# A nanobody against ribosomal protein L25

The target is 50S ribosomal protein L25 from Cyanophyceae.

Target sequence: MSLSIECKKRPENVKGNALRREGLIPATLYGHNGTESMQLMVDQKETALMLREVTVDETVIDVNIPDLSWNGKAVVKEIQAHPWKRNLIHLSFCYVKPEA

Starting nanobody, numbered sequentially along the chain: QLQLQESGPGLVKPSETLSLTCTVSGGSINPNNGDWGWIRQPPGKGLEWIGHIYAAGDTDYNPSLENRVTISVDTSKNQFSLKLSSVTAADTAVYYCARLKYTSKGGDYSLTLYRGQGTLVTVSS

Predicted starting complex, target first:
Amino acid sequence: MSLSIECKKRPENVKGNALRREGLIPATLYGHNGTESMQLMVDQKETALMLREVTVDETVIDVNIPDLSWNGKAVVKEIQAHPWKRNLIHLSFCYVKPEA
Amino acid sequence: QLQLQESGPGLVKPSETLSLTCTVSGGSINPNNGDWGWIRQPPGKGLEWIGHIYAAGDTDYNPSLENRVTISVDTSKNQFSLKLSSVTAADTAVYYCARLKYTSKGGDYSLTLYRGQGTLVTVSS
């Protein structure tokens, strides 16, 4: 069974700290279409739970972005967290092409 | 392999602005990566984080310094920089630029720190 996570489009002109105060983490997803990247946000609690089962660069997850009518598979490529506060700052996802 | 190199003046007068640049080679600064940061070590003391710049340009500064610190990125030069204003003798330290990379293996987080050789900045009246 694969892991899944729901993301929303990140609002323009909203700072990352404002999102984190509301329980959201900024995220990006890239590799799905050339040099494009999607600016996203994800729920902090659900992300922390998902990361308990994730190995960076390896675990494939299903990413669902209803705001963009987009679904696809990705791996977590980078986790950014405060080195002593341990709170999550940002997540980077890299698209995984579906297998035939 | 990723390499970081600090550059800037080794001597700064009190009340002036300390300005350092980190040149990155063996890797790239881009909007999708990175926790790029500055650390310092005052003589005889432990390491102190100054601040970070993250993917998409978010910054996080040490609260004790935040009124005086600016970290910025120049992706076209593959560099990031530190400005620390209104320096005093307490700001004398070895300054390191750094890259932090967190990873997870089944929920076990680990941190890899890449840093430069460091550059001594002396604040002298």

Nothing here is measured: every structure and every effect on binding is a model's prediction.

## 1. Position 33

The first variant has proline in place of Asn33, a CDR1 residue resting against the target's Glu78. This binder should bind less avidly than its parent, the starting sequence. No reliable pose emerges, but proline may distort a stretch where the binder's Asn32 and Gly34 both hydrogen-bond to the target through their backbones.

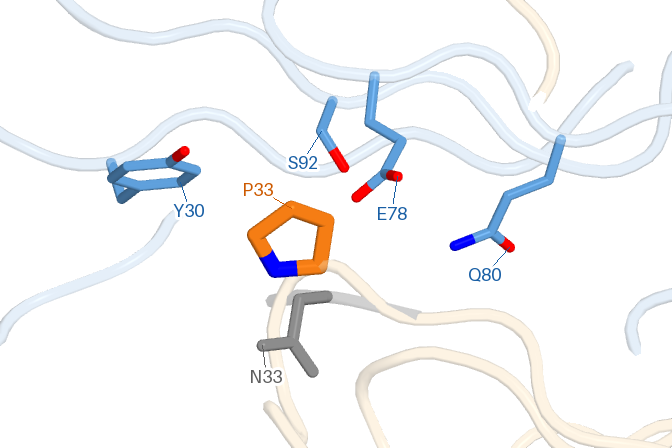
Proline (orange) in place of Asn33 (gray), with target residues Tyr30, Glu78, Gln80 and Ser92 in blue. The close-ups each come from a single predicted structure, whose polar contacts are dashed; the description keeps to bonds found in a majority of the models.

## 2. Positions 54, 56 and 102

Here leucine goes in place of Tyr54, threonine in place of Ala56 and arginine in place of Tyr102. In CDR2, Tyr54 lies against target Gln80 and Ile89, and Ala56 grazes target Arg10 and Gln39. In CDR3, Tyr102 touches target Ile79 and Ala81 and hydrogen-bonds to the His82 backbone. Against the parent sequence, the variant loses on predicted affinity. Its placement is uncertain, though losing two contacting rings is a plausible cost.

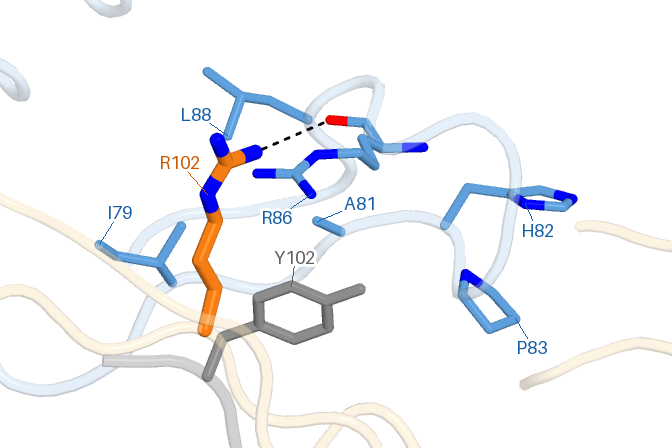
Arginine in place of Tyr102, near target Ile79, Ala81 and His82.

## 3. Position 99

Arg99 in CDR3 forms a salt bridge with target Glu78. With asparagine in its place, the computed affinity is lower. The model offers no dependable pose, but a short, neutral amide cannot replace that ion pair.

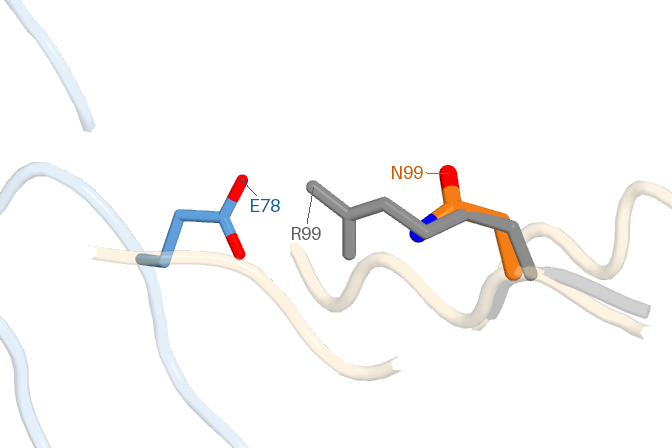
Asparagine in place of Arg99, beside target Glu78.

## 4. Position 99 again

Next comes tyrosine in place of Arg99, the same partner of target Glu78. Compared with the parent sequence, the prediction is worse, and the pose is unresolved. Since neither a small nor a large neutral residue serves, the positive charge probably matters.

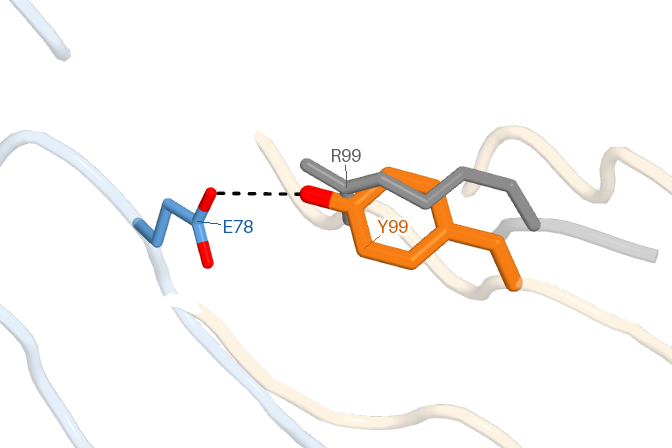
Tyrosine in place of Arg99, beside target Glu78.

## 5. Positions 58, 60 and 107

This variant has isoleucine in place of Asp58, and leucine in place of both Asp60 and Gly107. The old residues make, respectively, a salt bridge to target Arg20, a hydrogen bond to target His82 and a main-chain hydrogen bond with target Arg52. The binder is expected to bind less avidly than the parent sequence. It docks ambiguously; lost polar contacts or a less flexible CDR3 could be responsible.

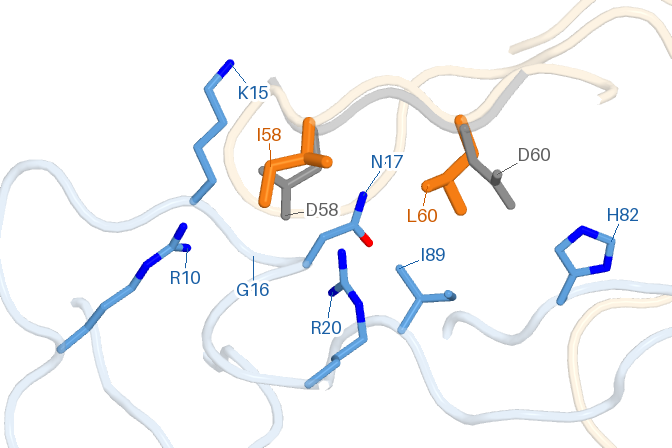
Isoleucine in place of Asp58 and leucine in place of Asp60, laid onto the parent's pose near target Arg10, Arg20 and His82.

## 6. Position 33 again

Now lysine goes in place of Asn33, which touches target Glu78. The variant wins on predicted affinity and becomes the parent sequence. Lys33 still lies against Glu78, while the binder's Asn32 picks up target Thr28 and its Tyr54 leaves target Gln80. Positive charge near the carboxylate may help, although Lys33 makes no modelled salt bridge.

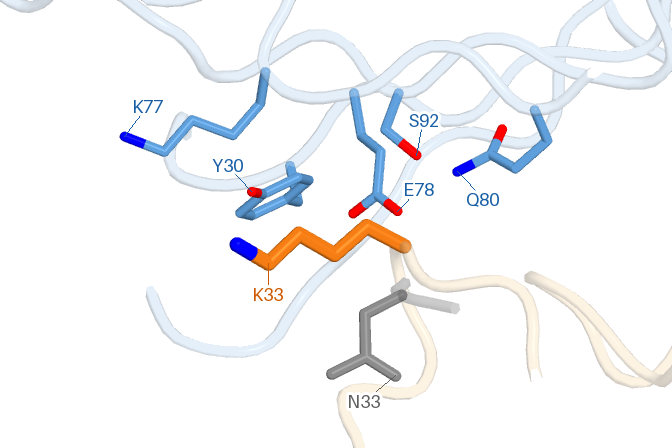
Lysine in place of Asn33, near target Tyr30, Lys77 and Glu78.

## 7. Positions 52 and 101

His52 in CDR2 only brushes target Pro83 and Ile89, and Lys101 in CDR3 hardly reaches target Glu78. With valine in place of His52 and histidine in place of Lys101, the predicted affinity is much lower. There is no trustworthy pose, and such slight contacts do not explain the loss.

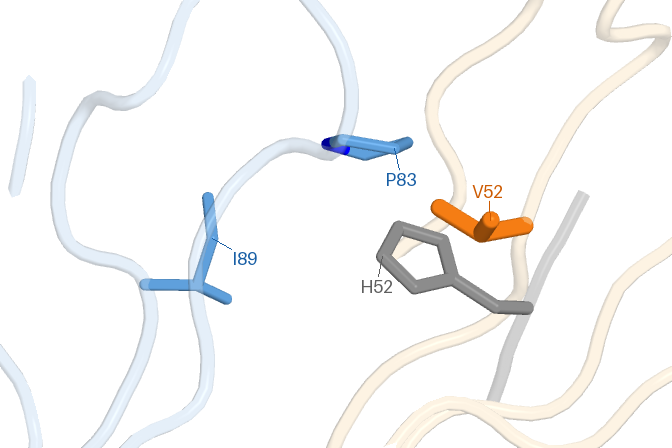
Valine in place of His52, near target Pro83 and Ile89.

## 8. Position 106

Alanine goes in place of Gly106, whose backbone hydrogen-bonds to target Val54 and Thr55. The prediction is about equivalent to the parent's, and the mutation is not kept. Both bonds survive, so there seems to be room for a methyl group. Elsewhere, the binder's Tyr54 regains target Gln80, and its Ser104 loses a bond to the target's Leu51 backbone.

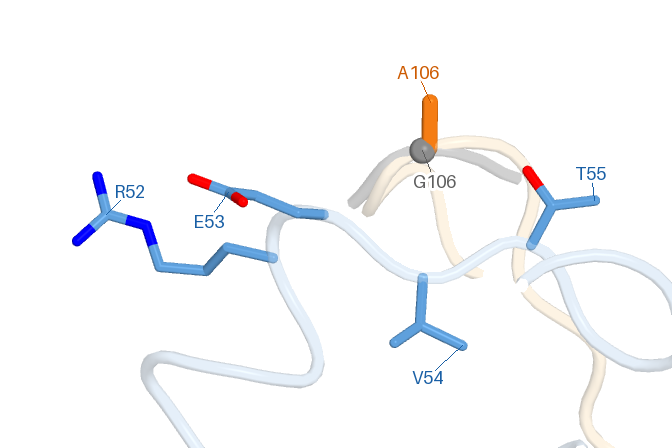
Alanine in place of Gly106, beside target Arg52 through Thr55.

## 9. Positions 60, 99 and 106

This variant combines glycine in place of Asp60, tyrosine in place of Arg99 and alanine in place of Gly106. In the parent, Asp60 has no stable contact, Arg99 pairs with target Glu78, and Gly106 bonds to target Val54 and Thr55. The binder should bind far less avidly than the parent sequence, according to the model. No clear pose results. The single mutations make the lost salt bridge the leading suspect, but glycine at 60 may contribute.

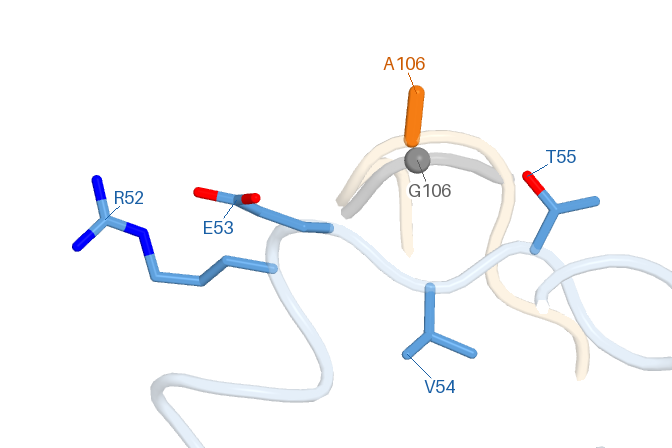
Alanine in place of Gly106, near target Val54 and Thr55.

## 10. Position 32

Alanine goes in place of Asn32, which sits against target Thr28 and Tyr30 and bonds through its backbone to target Ser92. Against the parent sequence, the variant loses heavily on predicted affinity and cannot be placed reliably. Alanine could make the same backbone bond, so the asparagine side chain probably matters, through packing or by shaping CDR1.

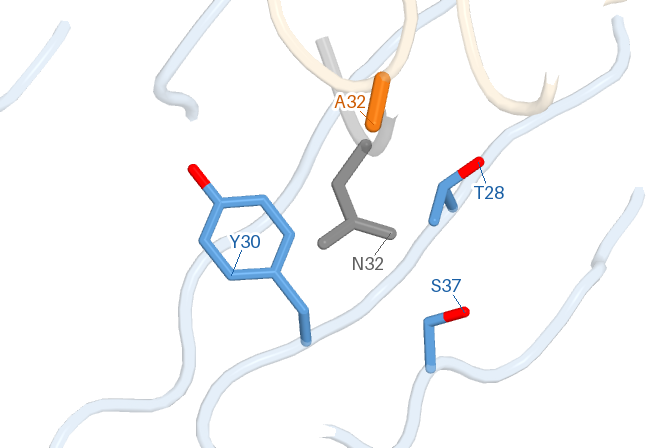
Alanine in place of Asn32, near target Thr28, Tyr30 and Ser37.

## 11. Positions 54 and 102

The binder's Tyr54 now hydrogen-bonds to target Arg20 and touches Ile89 and His90, while its Tyr102 meets target Ile79, Ala81 and Arg86. With tryptophan in place of Tyr54 and phenylalanine in place of Tyr102, the modelled affinity is lower. The pose is uncertain and the effects cannot be separated, though the bulkier indole may fit poorly or forfeit the bond to Arg20.

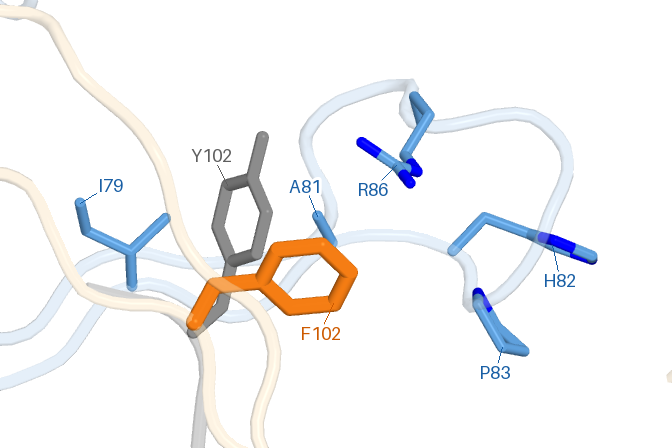
Phenylalanine in place of Tyr102, near target Ile79, Ala81 and Arg86.

## 12. Positions 104 and 105

In CDR3, tyrosine goes in place of Ser104 and arginine in place of Lys105. Ser104 hydrogen-bonds to the target backbone at Leu51, Val54 and Val56, and Lys105 skims target Val54 and Thr55. The prediction is better than the parent's, and both mutations are carried forward.

Tyr104 keeps the main-chain bond with Val56 and lies against target Leu51 and Ile79. Arg105 leans on target Thr55 and forms a salt bridge with Glu58. The binder's Tyr102 trades target Ile79 for bonds to the Ala81 and His82 backbones, while its Gly106 loses the bond to Thr55. The hydrophobic packing, the ion pair or both may explain the gain.

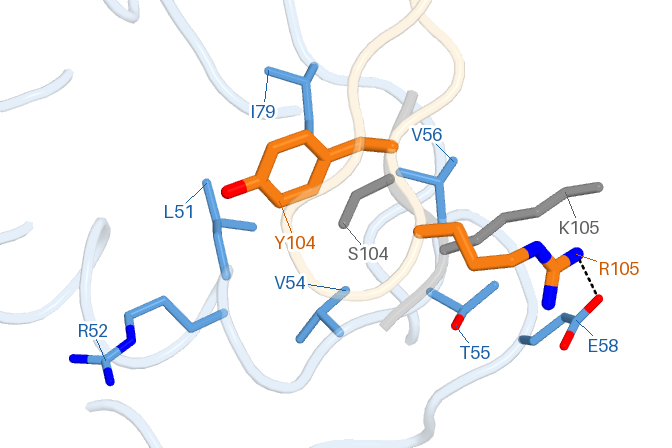
Tyrosine in place of Ser104 and arginine in place of Lys105, near target Leu51, Thr55, Glu58 and Ile79.

## 13. Positions 32, 102 and 113

This variant has leucine in place of Asn32, phenylalanine in place of Tyr102 and isoleucine in place of Leu113. Asn32 contacts target Thr28, Tyr30 and Ser92, Tyr102 bonds to the target backbone at Ala81 and His82, and Leu113 has no lasting contact. The binder is predicted to bind far less avidly than the parent sequence. It finds no convincing pose. Given the result with alanine, losing Asn32 is the likeliest cause, though it is not isolated here.

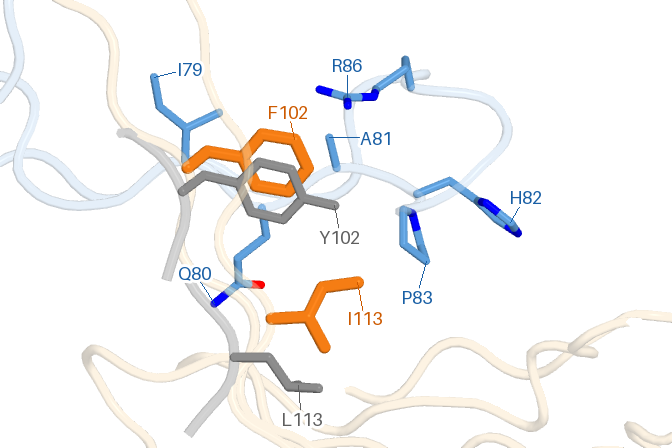
Phenylalanine in place of Tyr102 and isoleucine in place of Leu113, with target Ala81, His82 and Pro83.

## 14. Positions 57, 100 and 102

Arginine goes in place of Gly57, and phenylalanine in place of both Leu100 and Tyr102. Gly57 has no consistent partner, Leu100 touches target Pro83, and Tyr102 bonds to the target's Ala81 and His82 backbones. The variant wins on predicted affinity by a wide margin and becomes the parent sequence.

Arg57 lies along target Gln39 and hydrogen-bonds to it. Phe100 stays on target Pro83, and Phe102 covers Ala81, His82 and Pro83 without the tyrosine's hydrogen bonds. Aromatic faces suit proline rings, which may help, as may the new CDR2 contact. No single mutation can take the credit, and Phe102 also appears in two losing variants.

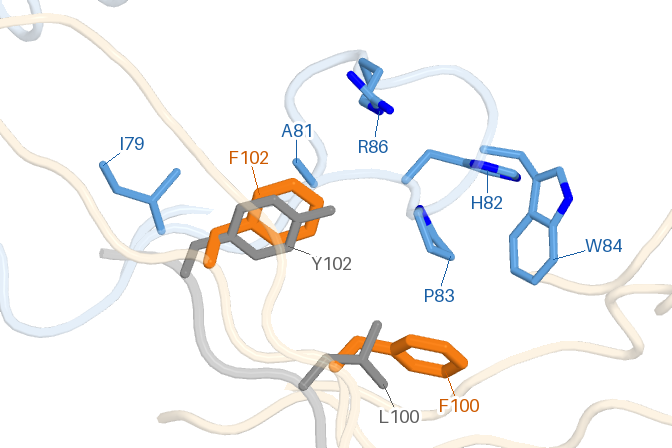
Phenylalanine in place of both Leu100 and Tyr102, near target Ala81, His82 and Pro83.

## 15. Positions 35, 54 and 109

The mutations are serine in place of Asp35, arginine in place of Tyr54 and asparagine in place of Tyr109. Asp35 touches target Gln80, Tyr54 engages target Arg20, Ile89 and His90, and Tyr109 rests on target Ile79. After these changes, the computed affinity is much lower.

Ser35 hydrogen-bonds to target Gln80, Arg54 bonds to target Gln80 and His90, and Asn109 touches target Ala81. But the pose shifts: although the binder's Glu66 gains a salt bridge with target Arg21, its Lys33 and Arg99 lose Glu78, and its Asn32 loses Thr28. The new contacts apparently cannot repay those losses.

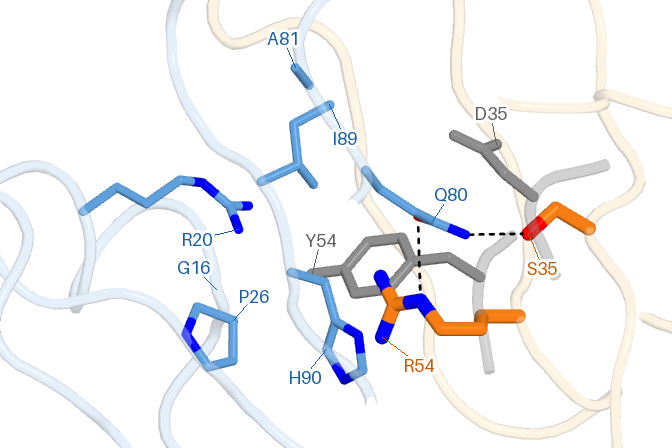
Arginine in place of Tyr54 and serine in place of Asp35, near target Arg20, Gln80 and His90.

## 16. Positions 52 and 58

Isoleucine goes in place of both His52, now against target Ile89, and Asp58, now paired with target Arg10. Compared with the parent sequence, the prediction is far worse, with no dependable pose. Losing the salt bridge may be costly, and a branched aliphatic residue at 52 again accompanies a large drop, but neither is tested alone.

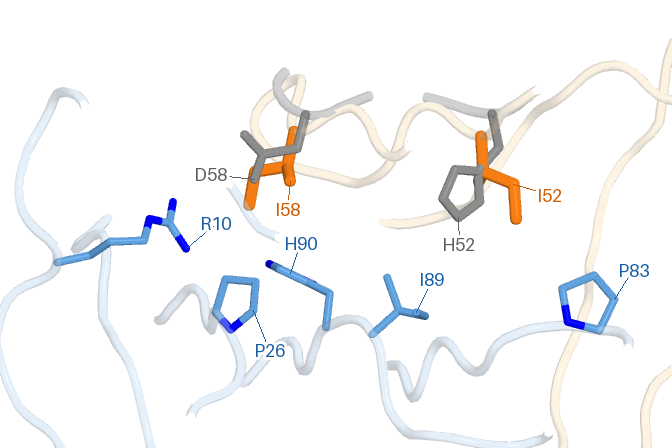
Isoleucine in place of both His52 and Asp58, near target Arg10, Pro83 and Ile89.

## What this target wants

The best design is variant 14, predicted to bind far better than the start. It carries Lys33, Arg57, Phe100, Phe102, Tyr104 and Arg105.

Final sequence: QLQLQESGPGLVKPSETLSLTCTVSGGSINPNKGDWGWIRQPPGKGLEWIGHIYAARDTDYNPSLENRVTISVDTSKNQFSLKLSSVTAADTAVYYCARFKFTYRGGDYSLTLYRGQGTLVTVSS

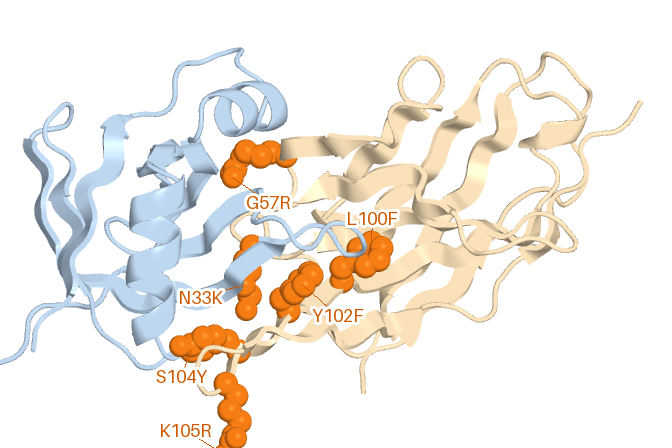
The final complex, with the target pale blue, the binder pale orange and side chains that differ from the start as orange spheres.

The predictions favor positive charge around target Glu78, from Arg99 and Lys33, and asparagine at binder position 32, against target Thr28 and Tyr30. These preferences rest on single mutations and are the best supported.

Combined mutations suggest aromatic rings at binder positions 100 and 102, which join framework Trp49 around target Pro83, and tyrosines at 54 and 109, against target Ile89 and Ile79. CDR2 appears to suit charged residues: in the final model, Arg57 bonds to target Gln39, while Asp58 and Asp60 pair with target Arg10 and Arg20. Tyr104 and Arg105 are favored together, although their contacts are not evident in the confidently modelled final interface.

The predictions argue against proline at binder position 33, neutral residues at 99 and replacing Asn32. More tentatively, they also disfavor aliphatic side chains in place of the binder's His52 or its CDR2 aspartates.